Target, an Hpt domain-containing protein from Sphingomonadales (possibly a single domain of it): MALVRPSASSRRCAMQDVDQQRIAQLLTLLGEERLLALGEQFAAALRDLPTQPPAHIGEILHRLKGSAASLGFPGIAGHLAAAEIGDYQLPQLAGHADGIAPCLLAAIHEASRQR

Starting nanobody (VHH): QVQLVESGGGLVQAGGSLRLSCAASGNLADLHVVGWYRQTPGSQRELVATILRLAAVDAGNTNYVDSVKGRFTISGDNAKNTVYLQMSSLKPEDTAVYYCNLENFGVTGSNTPQYWGQGTQVTVSS

This is the structural model for those sequences.
Amino acid sequence: MALVRPSASSRRCAMQDVDQQRIAQLLTLLGEERLLALGEQFAAALRDLPTQPPAHIGEILHRLKGSAASLGFPGIAGHLAAAEIGDYQLPQLAGHADGIAPCLLAAIHEASRQR
Amino acid sequence: QVQLVESGGGLVQAGGSLRLSCAASGNLADLHVVGWYRQTPGSQRELVATILRLAAVDAGNTNYVDSVKGRFTISGDNAKNTVYLQMSSLKPEDTAVYYCNLENFGVTGSNTPQYWGQGTQVTVSS
Repeated sequence: MALVRPSASSRRCAMQDVDQQRIAQLLTLLGEERLLALGEQFAAALRDLPTQPPAHIGEILHRLKGSAASLGFPGIAGHLAAAEIGDYQLPQLAGHADGIAPCLLAAIHEASRQR
Repeated sequence: QVQLVESGGGLVQAGGSLRLSCAASGNLADLHVVGWYRQTPGSQRELVATILRLAAVDAGNTNYVDSVKGRFTISGDNAKNTVYLQMSSLKPEDTAVYYCNLENFGVTGSNTPQYWGQGTQVTVSS
């Protein structure tokens, strides 16, 4: 059996301000599958930011900011708020997309231990 | 405050189709659940279908009560803040007042406000 390459440990949940209590609440209300599906959709929206029409970017950033907070990512919500006023770059925001699933999985696992 | 307006009800023959709409306005949280319920006189409101909404993405997370699976489809339109219930293969037992419910999932806490529309009548004749 070939050795599996280690997961990208630099991309495991690096977000120290993930709202654990919020994600635990969402896990109870939605279940793991729906919560992870929402996370994947949110990550895709972050990846797409650099390709969005300039005329629509302000509205998109504002909506993503609310979505980030609602999913339990207040750090990303803060970056989105900064991007709304030009203090954070769109490619840097898109770079957070790969971290969403690992951070949700970590928070889900922690919430399952606390049951 | 959130206001919900249902529309699209009416009289239809068994086997027919209708599409209900639930238009939402007001202070919607970015994460919310919209549900369709139905009620006949003398009974409690019965859950029919739910859809989870996240404002910036097209969320398709849906659940259905067994009696409508395969016949009803719930969907959303983020641009219009509207949720639809497509009802097909309608039966007389589907006759009811259909209500839209919205549950706002704001910040963490014990308060998750619910809002109800006024209802729309669906009547399925034999």

The site is mostly helical. It mixes hydrophobic target residues, including L26, L29, L30, L38, F42, L64 and L71, with polar ones such as R22, Q25, R34, Q41, R63, S67 and S70, and with D19 in a loop. Numbering runs sequentially along each chain and follows no antibody scheme. All structures and binding effects described here are computed predictions, not laboratory measurements.

At the start, the binder's CDR2 lies against the target's R34, L38, Q41 and the stretch from R63 to L71. CDR3 meets R22 and L29, and CDR1 touches G66. Each variant is made from the best design so far and compared with it.

The first edit is L52Y, in CDR2, where the binder's leucine rests against the target's R34 and L38. Predicted affinity is about the same, and the edit is dropped. The tyrosine keeps both neighbours, reaches L30 and hydrogen-bonds to R34, while the binder's A56 loses its backbone hydrogen bond to the target's S67. Gains and losses may simply cancel.

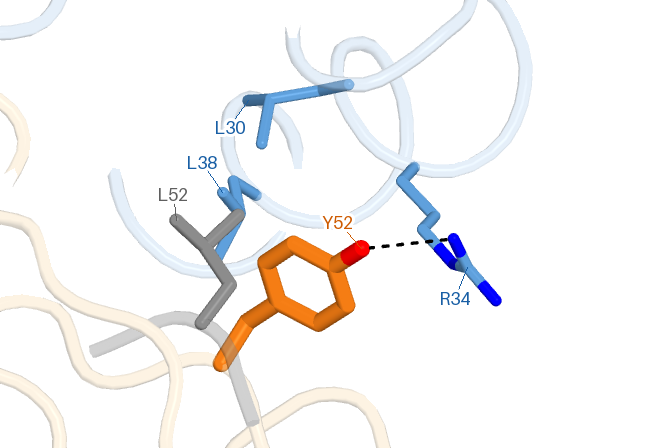
L52Y beside the target's L30, R34 and L38, with the old side chain in gray, the new one in orange and target residues in blue. The close-ups each come from a single predicted structure, whose polar contacts are dashed; the text counts only contacts that most of the models share.

Next door, I51W replaces a CDR2 isoleucine that has no lasting contact with the target. Predicted binding is essentially unchanged, so I51 stays. The tryptophan finds no steady partner either, which probably explains why the extra bulk matters so little.

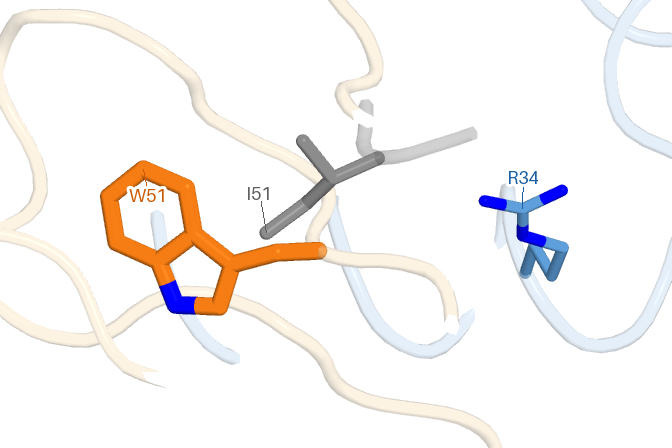
I51W, shown with the target's R34.

In CDR3, F105L changes a phenylalanine that lies against the target's L29 and hydrogen-bonds to R22 through its backbone. This variant is predicted to bind more tightly and becomes the best design so far. The leucine keeps the backbone bond but gives up L29, and A56 loses its bond to S67. Elsewhere, the binder's L31 now meets the target's S70, its L54 meets F42, and its T50 hydrogen-bonds to R34. Removing the rigid ring may let the whole binder settle more closely.

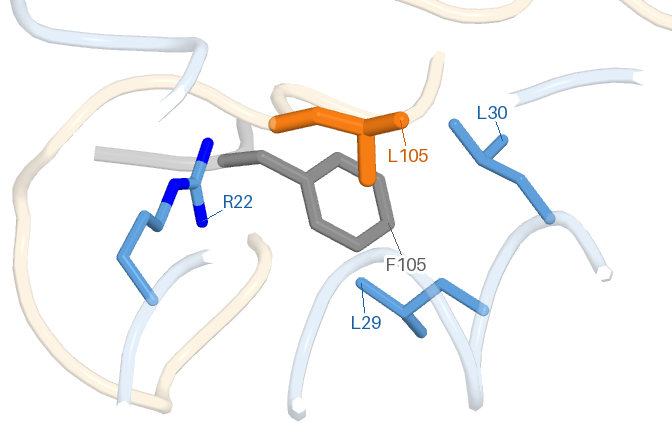
F105L with the target's R22, L29 and L30.

L52V shortens the CDR2 leucine, which by now touches the target's L30, R34 and L38. Predicted affinity is higher, and the valine is carried forward. It retains only the contact with L38, so the contacts do not explain the gain. A compact, β-branched residue may suit the local backbone, although the tolerance of tyrosine shows that crowding is not the whole story.

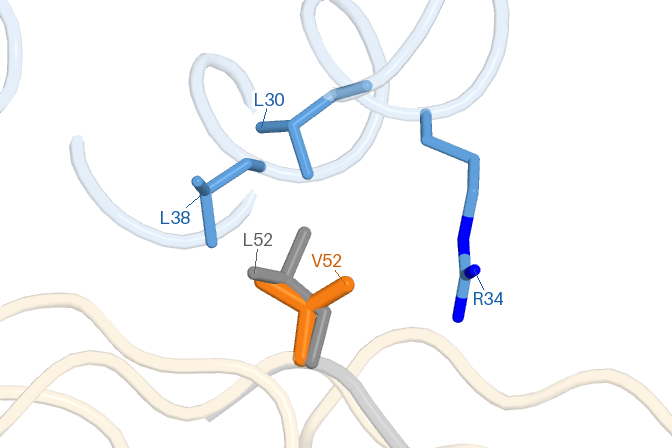
L52V with the target's L30, R34 and L38.

The CDR3 edit G109D puts an acidic side chain on a glycine whose backbone hydrogen-bonds to the target's Q25. The variant is neither a better nor a poorer predicted binder and is set aside. The aspartate only grazes Q25, while the binder's V52 picks up R34. The bond to Q25 appears dispensable.

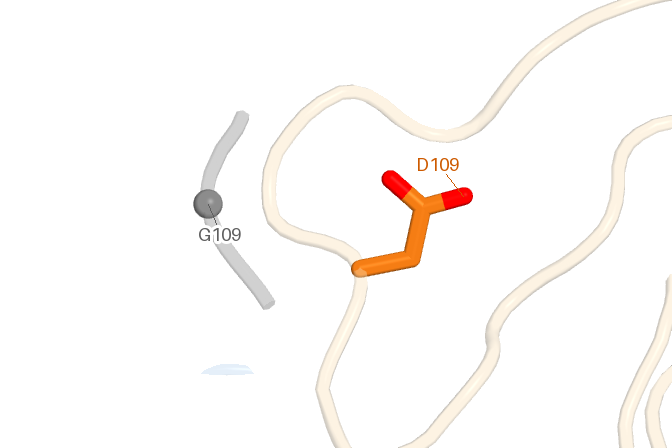
G109D, with the old binder laid onto the new pose and no target residue near enough to draw.

T108S removes a methyl group from a CDR3 threonine that just brushes the target's Q25. The edit is predicted to strengthen binding and is kept. The serine hydrogen-bonds to the target's D19 and lies against R22, although the binder loses contacts from L31 to L38, L54 to F42 and G109 to Q25. A small hydroxyl side chain is a natural partner for a carboxylate, and losing the methyl may help it get there.

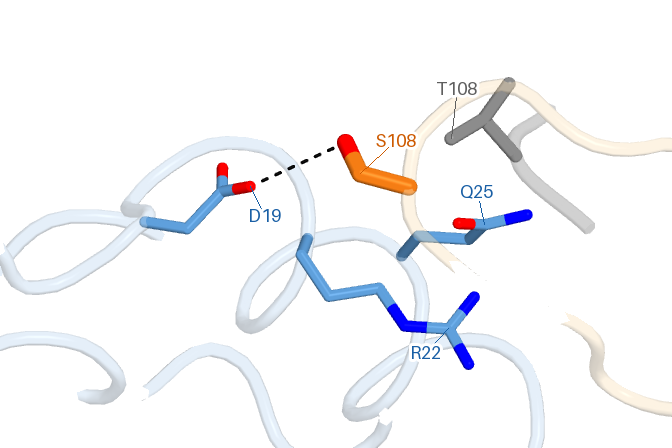
T108S with the target's D19, R22 and Q25, the old binder laid onto the new pose.

G106R adds a long, positive side chain to a CDR3 glycine that makes a backbone hydrogen bond to the target's R22. This variant is predicted to bind more weakly and is discarded. That bond survives and G109 regains Q25, but the binder's V107 loses its backbone bond to R22, and S108 leaves both D19 and R22. A positive charge so near the target's arginine is a plausible cause.

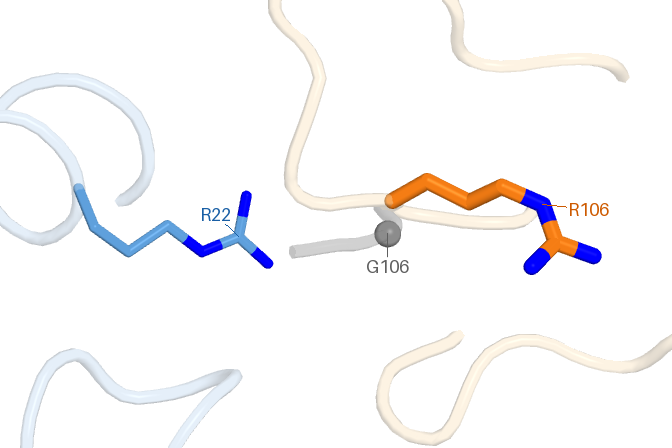
G106R next to the target's R22.

The next variant combines D30E and L31S in CDR1 with I51N and L54I in CDR2. Beforehand, the binder's D30 touches the target's G66, L31 lies on L26 and S70, I51 skims R34, and L54 sits against L38, S67 and L71. Predicted affinity is far lower, and none of the edits is kept. The model cannot place this binder with confidence, so no new contacts can be read. Making L31 polar and reshaping L54 could both disturb hydrophobic packing, but no single edit can be blamed.

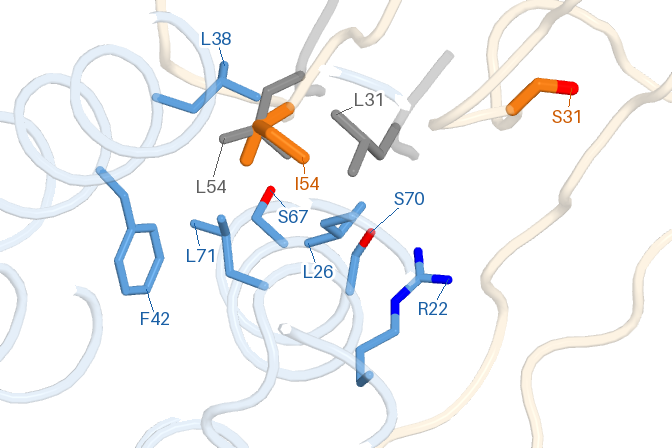
L54I and L31S with the target's R22, L26, L38, F42, S67, S70 and L71.

L105F, G106L, V107F and G109S come together in CDR3. The binder's L105, G106 and V107 hydrogen-bond to the target's R22 through their backbones, L105 also touches L30, and G109 is at the edge of Q25. The result is a far poorer predicted binder and is dropped. F105 rests on L29, L106 has no steady contact, F107 barely reaches R22 and Q25, and S109 only grazes Q25. The backbone bonds to R22 are gone, as are the contacts of S108. The added bulk probably pulls the loop away from R22, though the edits cannot be separated.

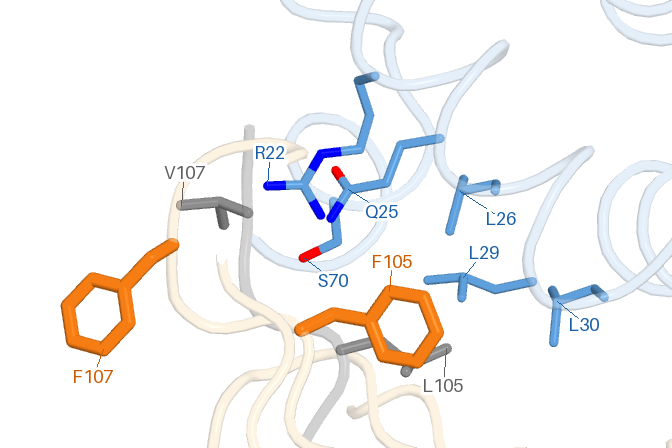
L105F and V107F with the target's R22, Q25, L26, L29, L30 and S70.

G106S gives a small polar side chain to the glycine that bonds to the target's R22. Predicted affinity hardly moves, and glycine stays. The serine scarcely touches R22, and S108 loses D19 and R22. Meanwhile the binder's L54 gains the target's F42, T112 gains L29, and the backbone bond to S67 passes from A56 to A55. These new contacts may offset the losses.

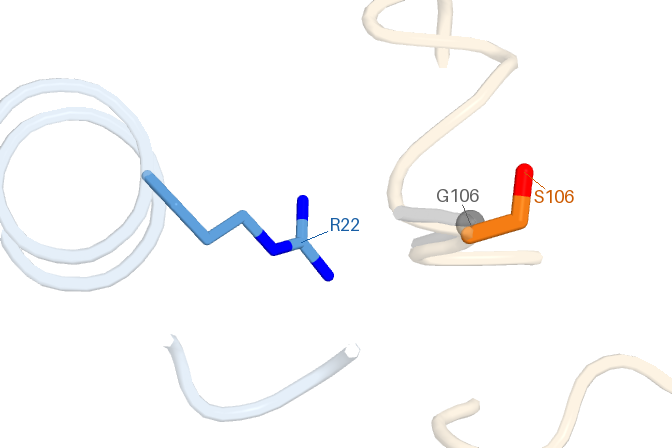
G106S next to the target's R22.

In CDR2, V57Y enlarges a valine that leans on the target's Q41. The edit is predicted to weaken binding and is not kept. The tyrosine touches Q41 and extends to A45, but the hydrogen bonds from A56 to S67 and from S108 to D19 disappear. The ring may shift the binder at a cost that its extra reach does not repay.

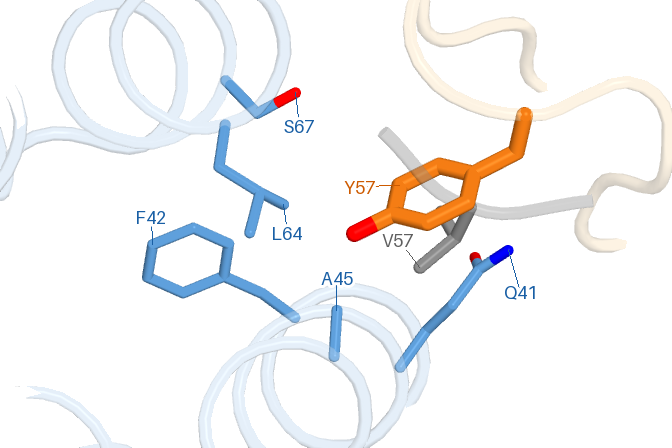
V57Y with the target's Q41, F42, A45, L64 and S67.

G106W places the largest side chain on the CDR3 glycine bonded to the target's R22. Predicted binding is about level, and the best design so far stands. The backbone bond holds, V107 trades R22 for S70, L54 leaves L38, and S108 loses D19. Since both serine and tryptophan are tolerated, the arginine result more likely reflects charge than size. Both also lose the D19 bond without a net penalty, so that bond seems replaceable.

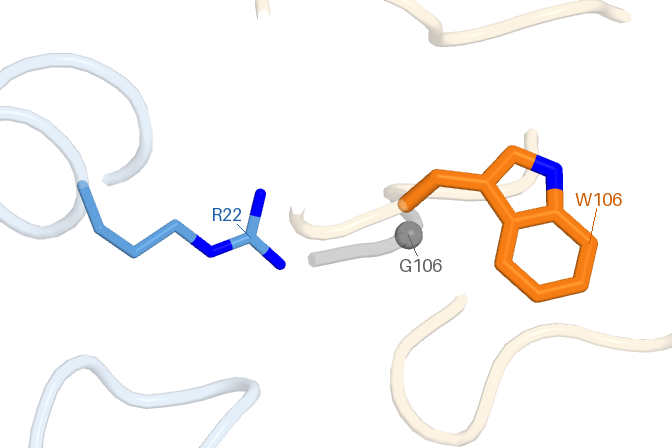
G106W next to the target's R22.

L105Y changes the CDR3 leucine that touches the target's L30 and bonds to R22 through its backbone. This variant is predicted to bind far more weakly and is discarded. The tyrosine keeps the bond and lies against L26, L29 and L30, but V107 loses R22 while gaining A69, and S108 loses D19 and R22. Together with F105L, this suggests that an aromatic ring fits poorly here, and tyrosine may also bury its hydroxyl among leucines.

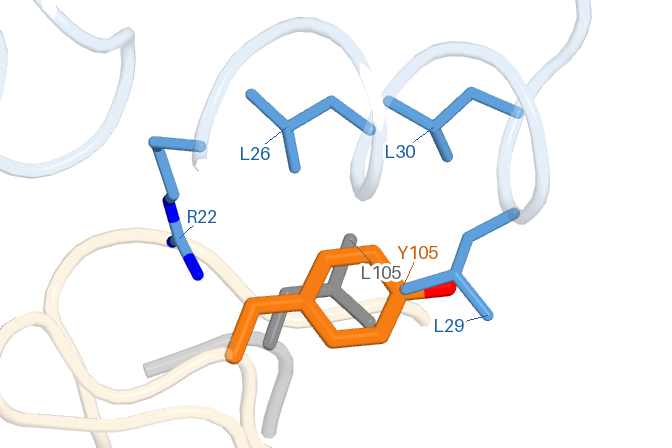
L105Y with the target's R22, L26, L29 and L30.

Another variant combines V33I in CDR1, A56I and V57L in CDR2, and E103I in CDR3. The binder's V33 and E103 only brush the target's L30 and L29, respectively. A56 touches R63 and L64 and makes a backbone bond to S67, while V57 leans on Q41. Predicted affinity is higher, and all these edits are carried forward.

Now I33 packs against L29 and L30, I56 against F42, L64 and S67, L57 against L38 and Q41, and I103 against L29. The binder's A55 gains a side-chain contact with R63, and N61 bonds to the backbone of R34. L105 moves onto L26, losing L30 and its bond to R22, and L54 leaves L38. Fuller aliphatic coverage of the hydrophobic surface is the likely reason for the gain, but the credit belongs to the group.

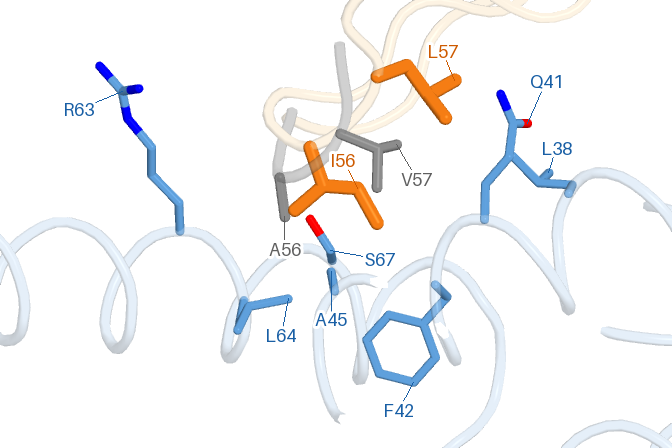
A56I and V57L with the target's L38, Q41, F42, A45, R63, L64 and S67.

A55S adds a hydroxyl to the CDR2 alanine resting on the target's R63. Predicted affinity is much the same, so alanine remains. The serine touches R63 too, and its hydroxyl apparently finds no useful partner.

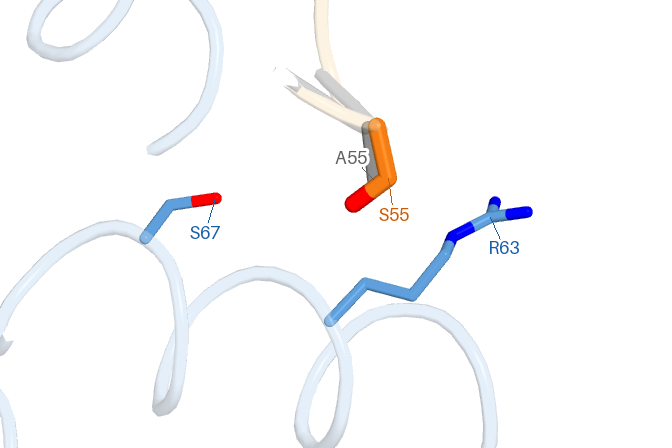
A55S with the target's R63 and S67.

P113Y replaces a CDR3 proline that has no steady contact with the target. Predicted binding shows no clear change, and the edit is dropped. The tyrosine also stays off the target, which probably explains the result. Elsewhere, N61 gains a hydrogen bond to Q41 and L105 loses L26.

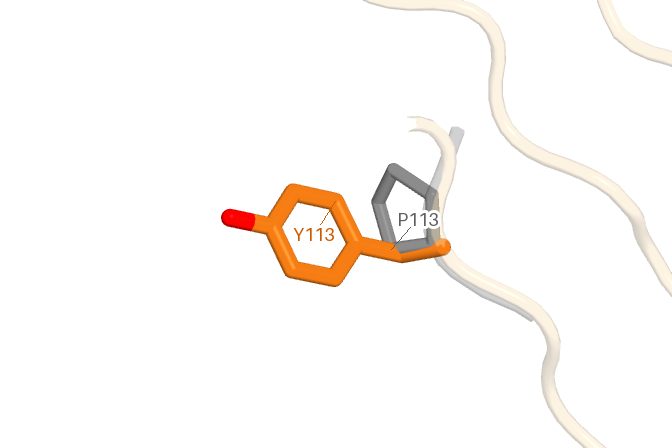
P113Y, with no target residue near enough to draw.

The best design overall carries V33I, L52V, A56I, V57L, E103I, F105L and T108S. It is predicted to bind far more tightly than the starting nanobody, and its interface is modelled with confidence.

Final sequence: QVQLVESGGGLVQAGGSLRLSCAASGNLADLHIVGWYRQTPGSQRELVATIVRLAILDAGNTNYVDSVKGRFTISGDNAKNTVYLQMSSLKPEDTAVYYCNLINLGVSGSNTPQYWGQGTQVTVSS

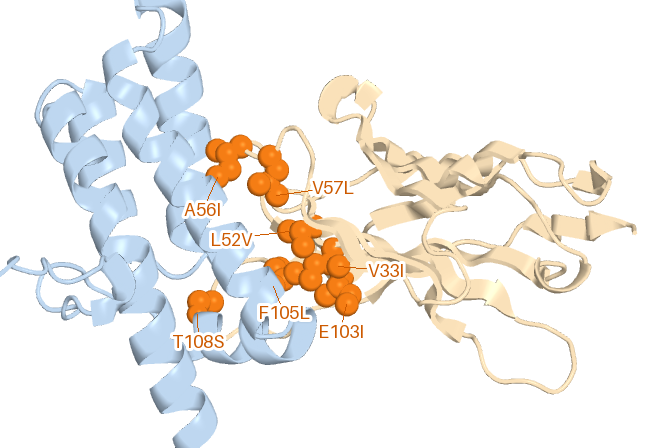
The whole final complex, with the target in pale blue, the binder in pale orange and the side chains that differ from the start as orange spheres.

For this target, the predictions favor aliphatic side chains over two hydrophobic patches. The binder's L31, I33, I103 and L105 cover the patch formed by the target's L26, L29 and L30. V52, L54, I56 and L57 extend that coverage across L38, F42, L64 and L71. Leucine at 105 and valine at 52 are supported by single edits, whereas the choices at 33, 56, 57 and 103 are supported only together.

Around this core, the predictions favor small or polar residues that supply hydrogen bonds: the binder's T50 and N61 to the target's R34, the backbone of G60 to Q41, the backbone of G106 to R22, and S108 to D19. They disfavor aromatic rings at 105, tyrosine at 57, arginine at 106, and the combined changes that add bulk across 105 to 109 or alter L31 and L54 along with their neighbours. Large side chains at 51 and 113, which make no steady contact with the target, bring no predicted gain.